Biochemist: The target is an RNA pseudouridylate synthase from Actinomycetes, an enzyme of the family that converts uridine in RNA to pseudouridine. The chain shown may be only one domain of it. The binder is a minibinder of 74 residues.
Target sequence: MLLFTTRRAVRGAYQTLFARGLVRKTYLARAAVKRDLVLPQVVCSRIIKLRGRLQAVEEPGEPNAETLVELVSADGLYRLTPRTGRTHQLRVHMASLGLPIHGDPLYPSVIDVAADDFTRPLQLLAYSLEFDDPFSGQRRRFCSGRSLT
Starting binder: RNLSFEEQVDMLEDFMHELQEFIDRIFPHSDAEEEIDRFFLELLRIRRAGPSQRDRLRRLARRFMRFRRRIMAQ

Predicted starting complex, target first:
């Protein structure tokens, strides 16, 4: 499904917005309660994905990944706002805070699940999408009607 | 030229890495991220089980190419 249009040239302009990081996208995640963690905070790190590995990893060096993490509800609901699109970034950053997202088969460790096993879905939901329309200049914002329990 | 089982696994893995890079760039943090994880997990199981899994590898490659076409058409 096209995000906002069916025409090819128009679709390319929206794809360029995503590639250039001109889209502000937020997510909701379920994880454990961690009372000693100070939020909101911006998590910055260098994330790489090596061939032959299932997990992306953090390594020393110049940060290439940035995520704002906010507490939405004291019962373990978090809002995540990435500024970058590194492999598994949201999952890696939550795990690095000691808050692996519920249902994650790869973080903090790989769990061997069947390819068709959906009994424990990843508790991560795209919540809102915001950008300036590249054709009209109008600010557009879309919110999900879905929520995490 | 006839590719070995391991060469075929490596080739499919390379295609999967290329698509993962595309997904990260064009559709960061999307549902496709989770979907491609499942392809990587199944490929790992096939590699571990060895050449007896050649038919399973071919089926996975066909499923992956259908998935890739869907992602590229978005």
């Amino acid at each position: 499904m096209l995000l906002f249009t069916t025409r090819r040239a128009v679709r390319g302009a929206y794809q360029t917005l995503f590639a250039r990081g001109l889209v502000r996208k937020t997510y909701l995640a379920r994880a454990a309660v961690k009372r000693d963690l100070v939020l909101p905070q911006v998590v910055c790190s260098r994330i790489i994905k090596l061939r032959g590995r299932l997990q992306a990893v953090e390594e020393p060096g110049e940060p290439n990944a940035e995520t704002l993490v906010e507490l939405v509800s004291a019962d373990g609901l978090y809002r995540l706002t990435p500024r970058t699109g590194r492999t598994h970034q949201l999952r890696v950053h939550m795990a690095s805070l000691g808050l692996p997202i519920h249902g994650d088969p790869l973080y903090p460790s790989v769990i061997d699940v069947a390819a068709d096993d959906f009994t424990r879905p990843l508790q991560l939901l795209a919540y809102s999408l915001e950008f300036d329309d590249p054709f009209s200049g109008q600010r557009r914002r879309f919110c999900s009607g879905r929520s995490l329990t | 030229r006839n590719l070995s089982f391991e060469e075929q696994v490596d080739m499919l893995e390379d295609f999967m890495h290329e698509l993962q890079e595309f997904i990260d760039r064009i559709f960061p943090h999307s549902d496709a991220e989770e979907e491609i994880d499942r392809f990587f997990l199944e490929l790992l199981r096939i590699r571990r089980a060895g050449p007896s899994q050649r038919d399973r590898l071919r089926r996975l490659a066909r499923r992956f190419m259908r998935f890739r076409r869907r992602i590229m058409a978005q």
What does the site look like?

Structural biologist: It is mostly loops, with some helix and strand. The target's R51, beside G52 and L54, faces the binder's first helix, where D14 forms a salt bridge with R51. Target residues Y27, P82, G85, Q89 and L90 surround H29, in the loop between the binder's first two helices. On the second helix, E33 and D37 meet target H88 and R91, L41 and L44 cover target L106 and L54, and R45 pairs with target D112. The structures and the outcomes we discuss are all computed, scored at the modelled interface, and none is a measurement.

Biochemist: Trial 1 starts from that design. Say whether E13L with F40N raises binding.

Structural biologist: It does, by prediction, and the pair becomes the new baseline. E13 only grazes target G52, while L13 lies against R51. F40 packs on target L54, and N40 hardly reaches it. Side-chain hydrogen bonds from H17 to the G52 backbone and from Q20 to K49 also disappear. The gain may come from leucine's nonpolar surface resting along R51's carbon chain, but the two changes aren't separated.

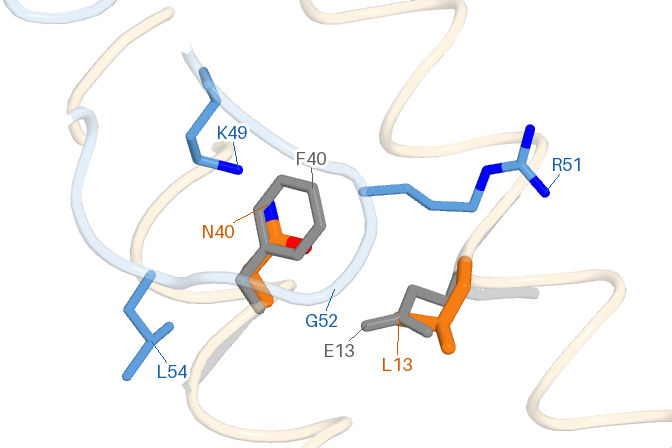
Close-up of E13L and F40N, old side chains gray, new ones orange, with target residues K49, R51, G52 and L54 in blue. Each close-up shows one of several predicted models, with close polar atoms joined by dashes; the text follows the consensus of the predictions, so the two can differ.

Biochemist: Trial 2 pairs D24E with H29K. What's that likely to do to binding?

Structural biologist: Likely diminish it, and by a large margin, so the baseline stands. In the baseline, D24 hydrogen-bonds to target T87. H29 packs among Y27, P82, G85, Q89 and L90, its side chain bonds to the T84 backbone, and its own backbone bonds to Y27. The variant has no reliable predicted pose, so its contacts can't be read. One plausible problem is lysine's long, charged chain replacing a flat ring in a snug spot.

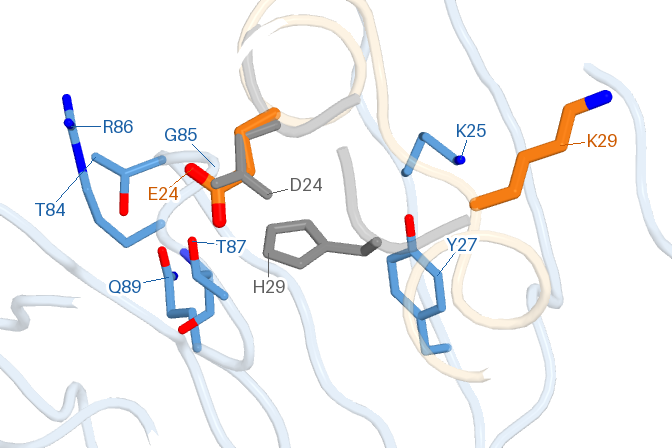
Close-up of H29K and D24E, the variant laid onto the earlier design's pose, with target residues K25, Y27, T84, G85, R86, T87 and Q89.

Biochemist: Trial 3. Say we engineered R25W and E33V into the binder. Gain, loss, or no real change in binding?

Structural biologist: Loss, and a large one as modelled; neither change is kept. R25 merely brushes target F18 and A19. E33 does much more: its side chain bonds to the H88 backbone, packs on H88 and forms a salt bridge with R91. Valine can do none of the polar work, which may explain the drop, though the prediction gives no dependable pose and tryptophan may contribute.

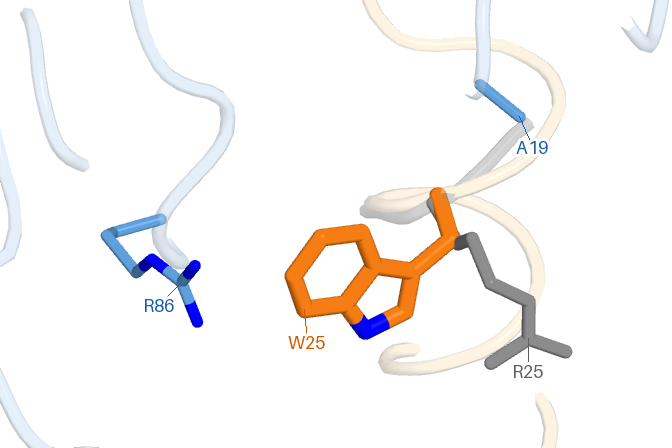
Close-up of R25W, the variant laid onto the earlier design's pose, with target residues A19 and R86.

Biochemist: Trial 4 tries E33Q with L41E. What is the expected affinity change for that variant?

Structural biologist: A steep decrease, so the baseline is unchanged. Glutamine is close to glutamate in size but has no charge to offer R91. L41 packs on target L54 in the baseline, and glutamate would put a charge beside that greasy side chain. Either could hurt. The docking is too uncertain to say which does.

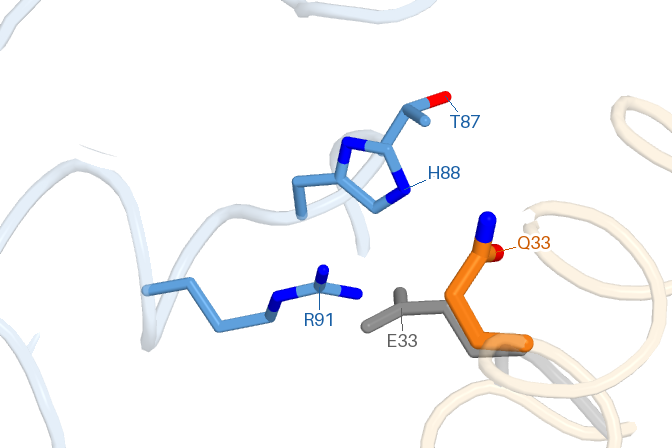
Close-up of E33Q, the variant laid onto the earlier design's pose, with target residues T87, H88 and R91.

Biochemist: Trial 5 keeps E33Q but pairs it with I26L. How does it compare with the baseline in its affinity for the target?

Structural biologist: It is predicted to fall far short, and the baseline holds. I26 has only light contact with target Q15, F18 and A19, and leucine is a similar nonpolar side chain. That makes the lost charge at position 33 the likelier cause, though again no trustworthy pose confirms it.

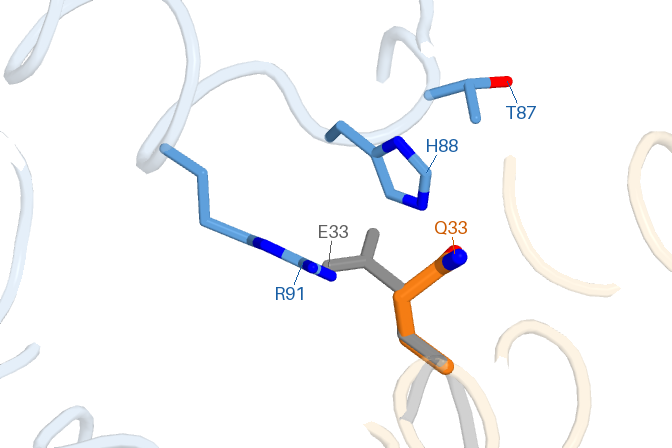
Close-up of E33Q, the variant laid onto the earlier design's pose, with target residues T87, H88 and R91.

Biochemist: Trial 6 combines E33S and Q74E. Does that raise binding?

Structural biologist: It doesn't; predicted binding drops sharply, and we keep the baseline. Serine is short and uncharged, so it is poorly suited to replace E33's salt bridge with R91. Q74 touches the target through its backbone, which bonds to R11. With the variant's placement unresolved, a part for Q74E can't be excluded.

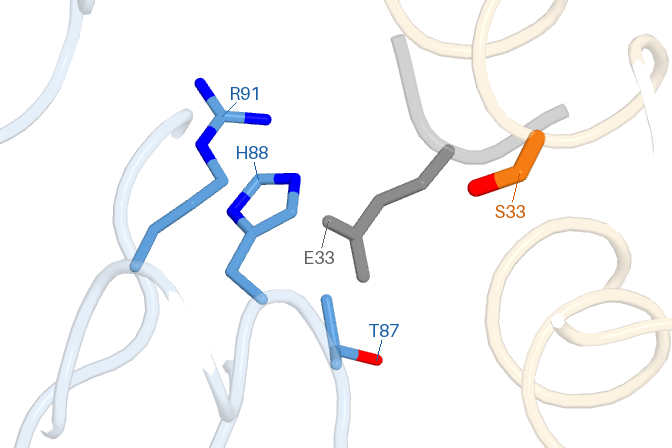
Close-up of E33S, with target residues T87, H88 and R91.

Biochemist: Trial 7 goes back to the loop, with H29F and Q74L. What's the likely effect on binding?

Structural biologist: Likely a severe reduction, so H29 and Q74 stay. F29 leaves H29's surroundings and packs on target A126, Y127, S128 and L129 instead. L74 barely meets R11. E34 picks up a side-chain bond to the L122 backbone, but that doesn't rescue the score. Phenylalanine keeps an aromatic ring but loses histidine's polar nitrogens, which may be why it settles elsewhere.

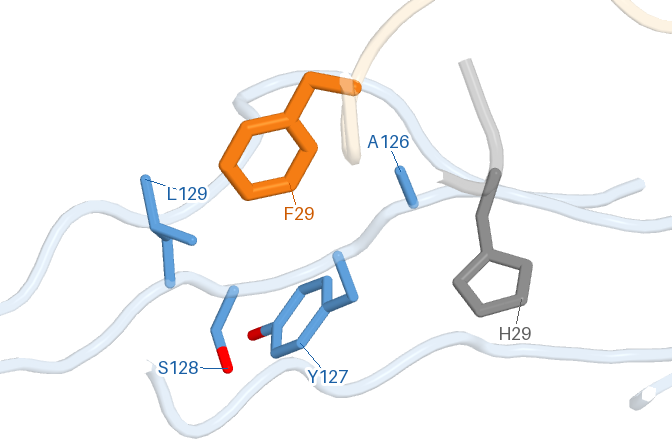
Close-up of H29F, the old binder laid onto the new pose, with target residues A126, Y127, S128 and L129.

Biochemist: Trial 8 has H29Y together with E34A. Gain, loss, or no real change in binding?

Structural biologist: Loss, again large in the predictions, and the baseline remains. Y29 isn't idle: it packs on target Y27, H88, L90, R91 and L124, and its side chain bonds to the backbones of Q89 and L90. But P28's backbone bond to Y27 goes, as does E33's bond to the H88 backbone, and A34 no longer packs on L122. Tyrosine's greater bulk may disturb its neighbours, with E34A as a possible accomplice.

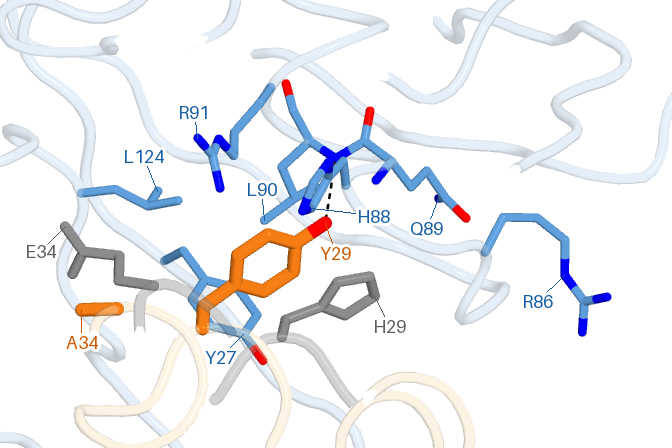
Close-up of H29Y and E34A, with target residues Y27, R86, H88, Q89, L90, R91 and L124.

Biochemist: Trial 9 alters two loop neighbours, P28K and H29V. What affinity change is expected?

Structural biologist: A marked decrease, so both residues revert. The binder shifts on the target. V29 holds no lasting contact, K28 only skims A126, and the binder's F27 now packs on A126 and L129. H17 loses R51, and E33 loses its bond to the H88 backbone. Valine is small and has no polar group to replace histidine's, a likely contributor, though P28K is mixed in.

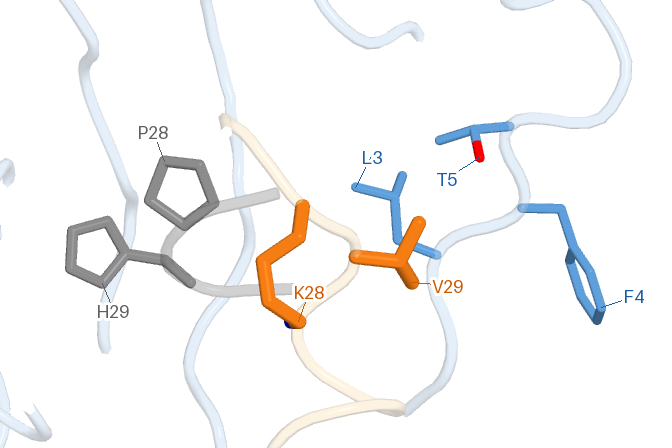
Close-up of H29V and P28K, the old binder laid onto the new pose, with target residues L3, F4 and T5.

Biochemist: Trial 10 moves to the first helix with D14Y and H17K. How does its affinity compare with the baseline's?

Structural biologist: It is predicted to be weaker, so the baseline is retained. K17 still packs on R51 and gains a side-chain bond to the K49 backbone. Y14, however, hardly touches R51, where D14 had a salt bridge. Removing a negative charge and adding a positive one next to an arginine probably costs more than the new bond returns.

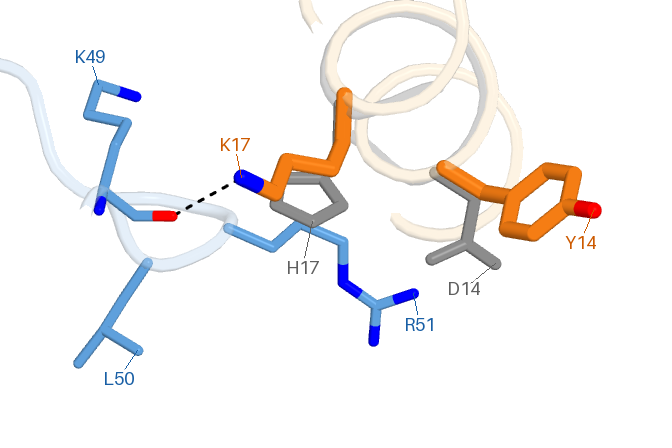
Close-up of H17K and D14Y, with target residues K49, L50 and R51.

Biochemist: Trial 11 repeats H29F, now with E34Q. Does binding go up?

Structural biologist: No, the model has it falling steeply, and the baseline is untouched. Q34 still packs on L122 and adds a side-chain bond to its backbone. F29 again sits against A126, Y127, S128 and L129, now with F142 too, and the whole pose moves. As in trial 7, a ring without histidine's polar nitrogens seems not to hold the original spot.

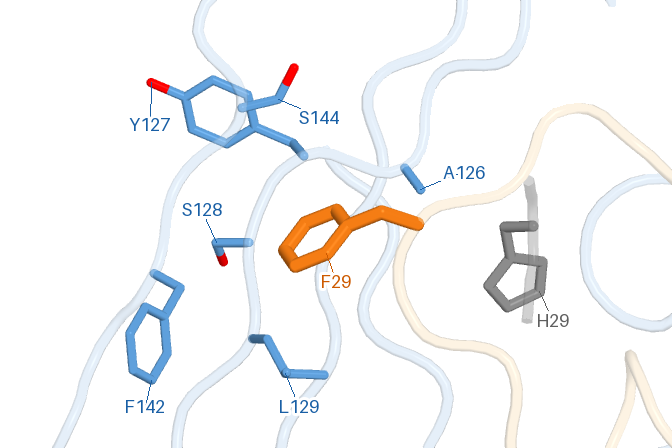
Close-up of H29F, the old binder laid onto the new pose, with target residues A126, Y127, S128, L129, F142 and S144.

Biochemist: Trial 12 joins I26T to E33Q. What's that likely to do?

Structural biologist: Likely weaken binding a great deal, so neither is adopted. This time the altered pose can be examined: Q33 scarcely touches R91, and T26 only brushes F18. L13 slides from R51 to G52, R53 and L54, while H17 and Q20 lose their packing. Loss of the charge facing R91 fits the result, although I26T could add to it.

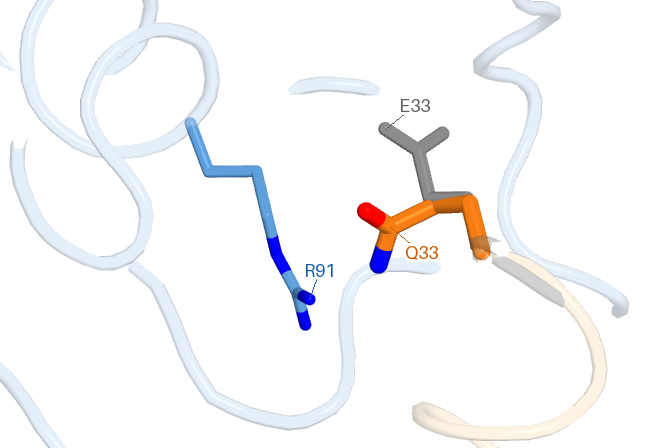
Close-up of E33Q, the old binder laid onto the new pose, with target residue R91.

Biochemist: Trial 13 puts L41M and L44H into the second helix. Gain, loss, or no real change?

Structural biologist: Gain, by prediction, and this pair joins the baseline. M41 packs on L54 as L41 did. H44 also keeps its packing on L54 and adds a side-chain bond to the G52 backbone. Nearby, the binder's R48 forms a salt bridge with target D112. Histidine's mix of ring and polar nitrogens may suit this edge, but the pair was not split.

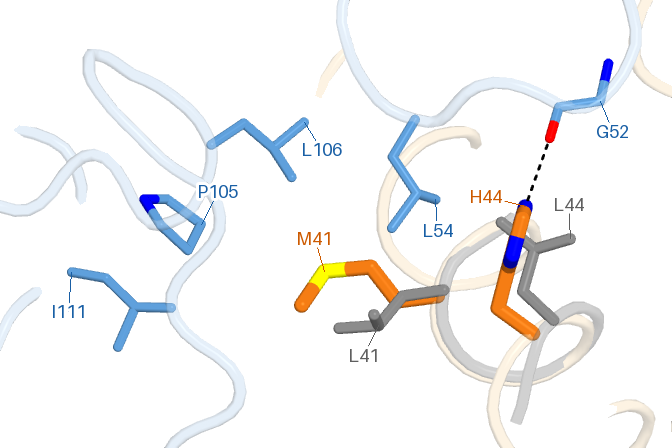
Close-up of L41M and L44H, with target residues G52, L54, P105, L106 and I111.

Biochemist: Trial 14, on the updated baseline, is L13I with A73G. What is the expected affinity change?

Structural biologist: None to speak of, so the baseline stays. I13 packs on R51 as L13 did, and on G52 as well. Position 73 has no steady contact before or after. Leucine and isoleucine are equally nonpolar and alike in size, which fits a flat result.

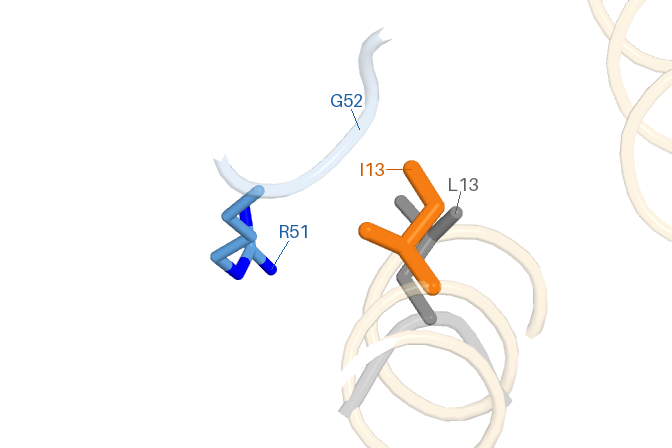
Close-up of L13I, with target residues R51 and G52.

Biochemist: Trial 15 is H17E plus E33D. How does that variant compare with the baseline?

Structural biologist: It comes out worse in the predictions, and the baseline is kept. E17 packs on R51 and its side chain bonds to the G52 backbone, but H44 loses its own bond there. D33 hardly touches R91, and H29 loses T84 and G85. Aspartate keeps the negative charge on a shorter side chain, so reach may be the trouble at 33.

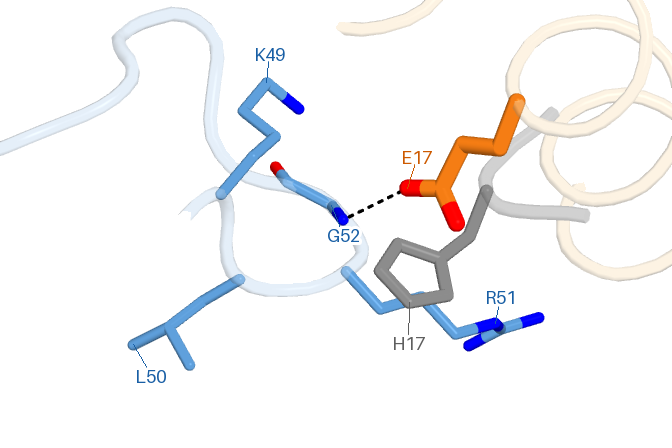
Close-up of H17E, with target residues K49, L50, R51 and G52.

Biochemist: Trial 16 sets H17E beside H29Y. Does it raise binding?

Structural biologist: It doesn't; it is predicted to lower it, and the baseline carries on. Y29 has no steady contact, and E17 only grazes R51. E33 and D37 both lose their hold on H88, outweighing new contacts from I26 and E34. Tyrosine's extra size may again be a poor fit at 29, but H17E clouds the verdict.

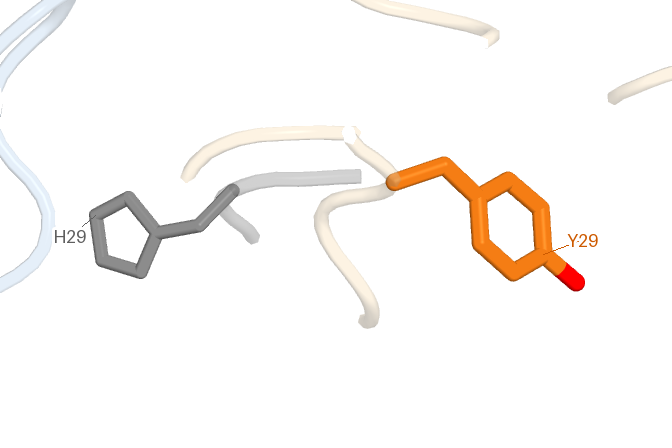
Close-up of H29Y, the old binder laid onto the new pose, with no target residue close enough to be drawn.

Biochemist: Trial 17 has H29Y once more, with M11E. What's the likely effect?

Structural biologist: Likely a reduction, so the baseline is not replaced. Position 11 has no steady contact either way, which points towards Y29, itself now without a lasting partner. The pose shifts, and H17's packing on R51, E33's bond to the H88 backbone and R48's salt bridge with D112 all go. M11E could still matter indirectly.

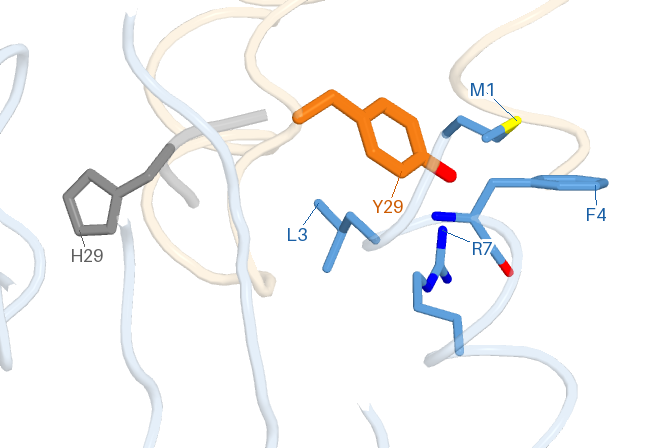
Close-up of H29Y, the old binder laid onto the new pose, with target residues M1, L3, F4 and R7.

Biochemist: Which design is the overall best, then?

Structural biologist: The one from trial 13, carrying E13L, F40N, L41M and L44H. It is predicted to bind better than the start.
Final binder: RNLSFEEQVDMLLDFMHELQEFIDRIFPHSDAEEEIDRFNMELHRIRRAGPSQRDRLRRLARRFMRFRRRIMAQ

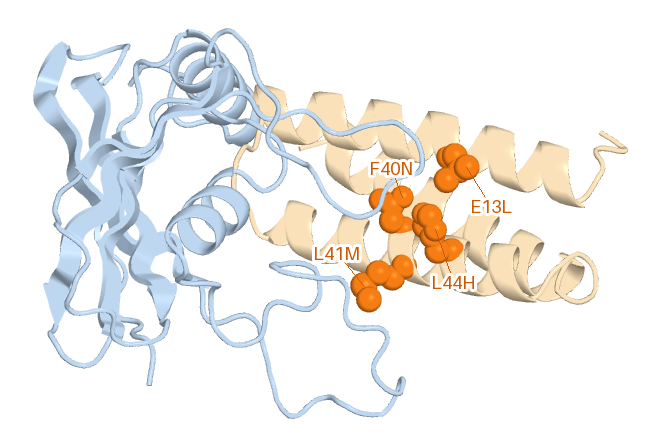
The whole final complex, target pale blue and binder pale orange, with the side chains that differ from the start as orange spheres.

Biochemist: What does this target want from a binder?

Structural biologist: The predictions favor histidine at 29, in the pocket around Y27, T84 and L90. Lysine, phenylalanine, tyrosine and valine all do worse there, though always alongside another change. They also favor glutamate at 33, long enough and charged to hold R91 and H88. Glutamine, serine, valine and aspartate all lose, again never alone.

Around R51, keep the acids D10 and D14, with leucine or isoleucine at 13. Leave H17 in place, since lysine and glutamate appear only in losing pairs. Near L54 and G52, methionine at 41 and histidine at 44 serve well together, while a charge at 41 is a risk. Keep R45 and R48 facing D112, and D37 near H88 and R91. Above all, avoid trading a side chain that both packs and bonds for one that does only half the job.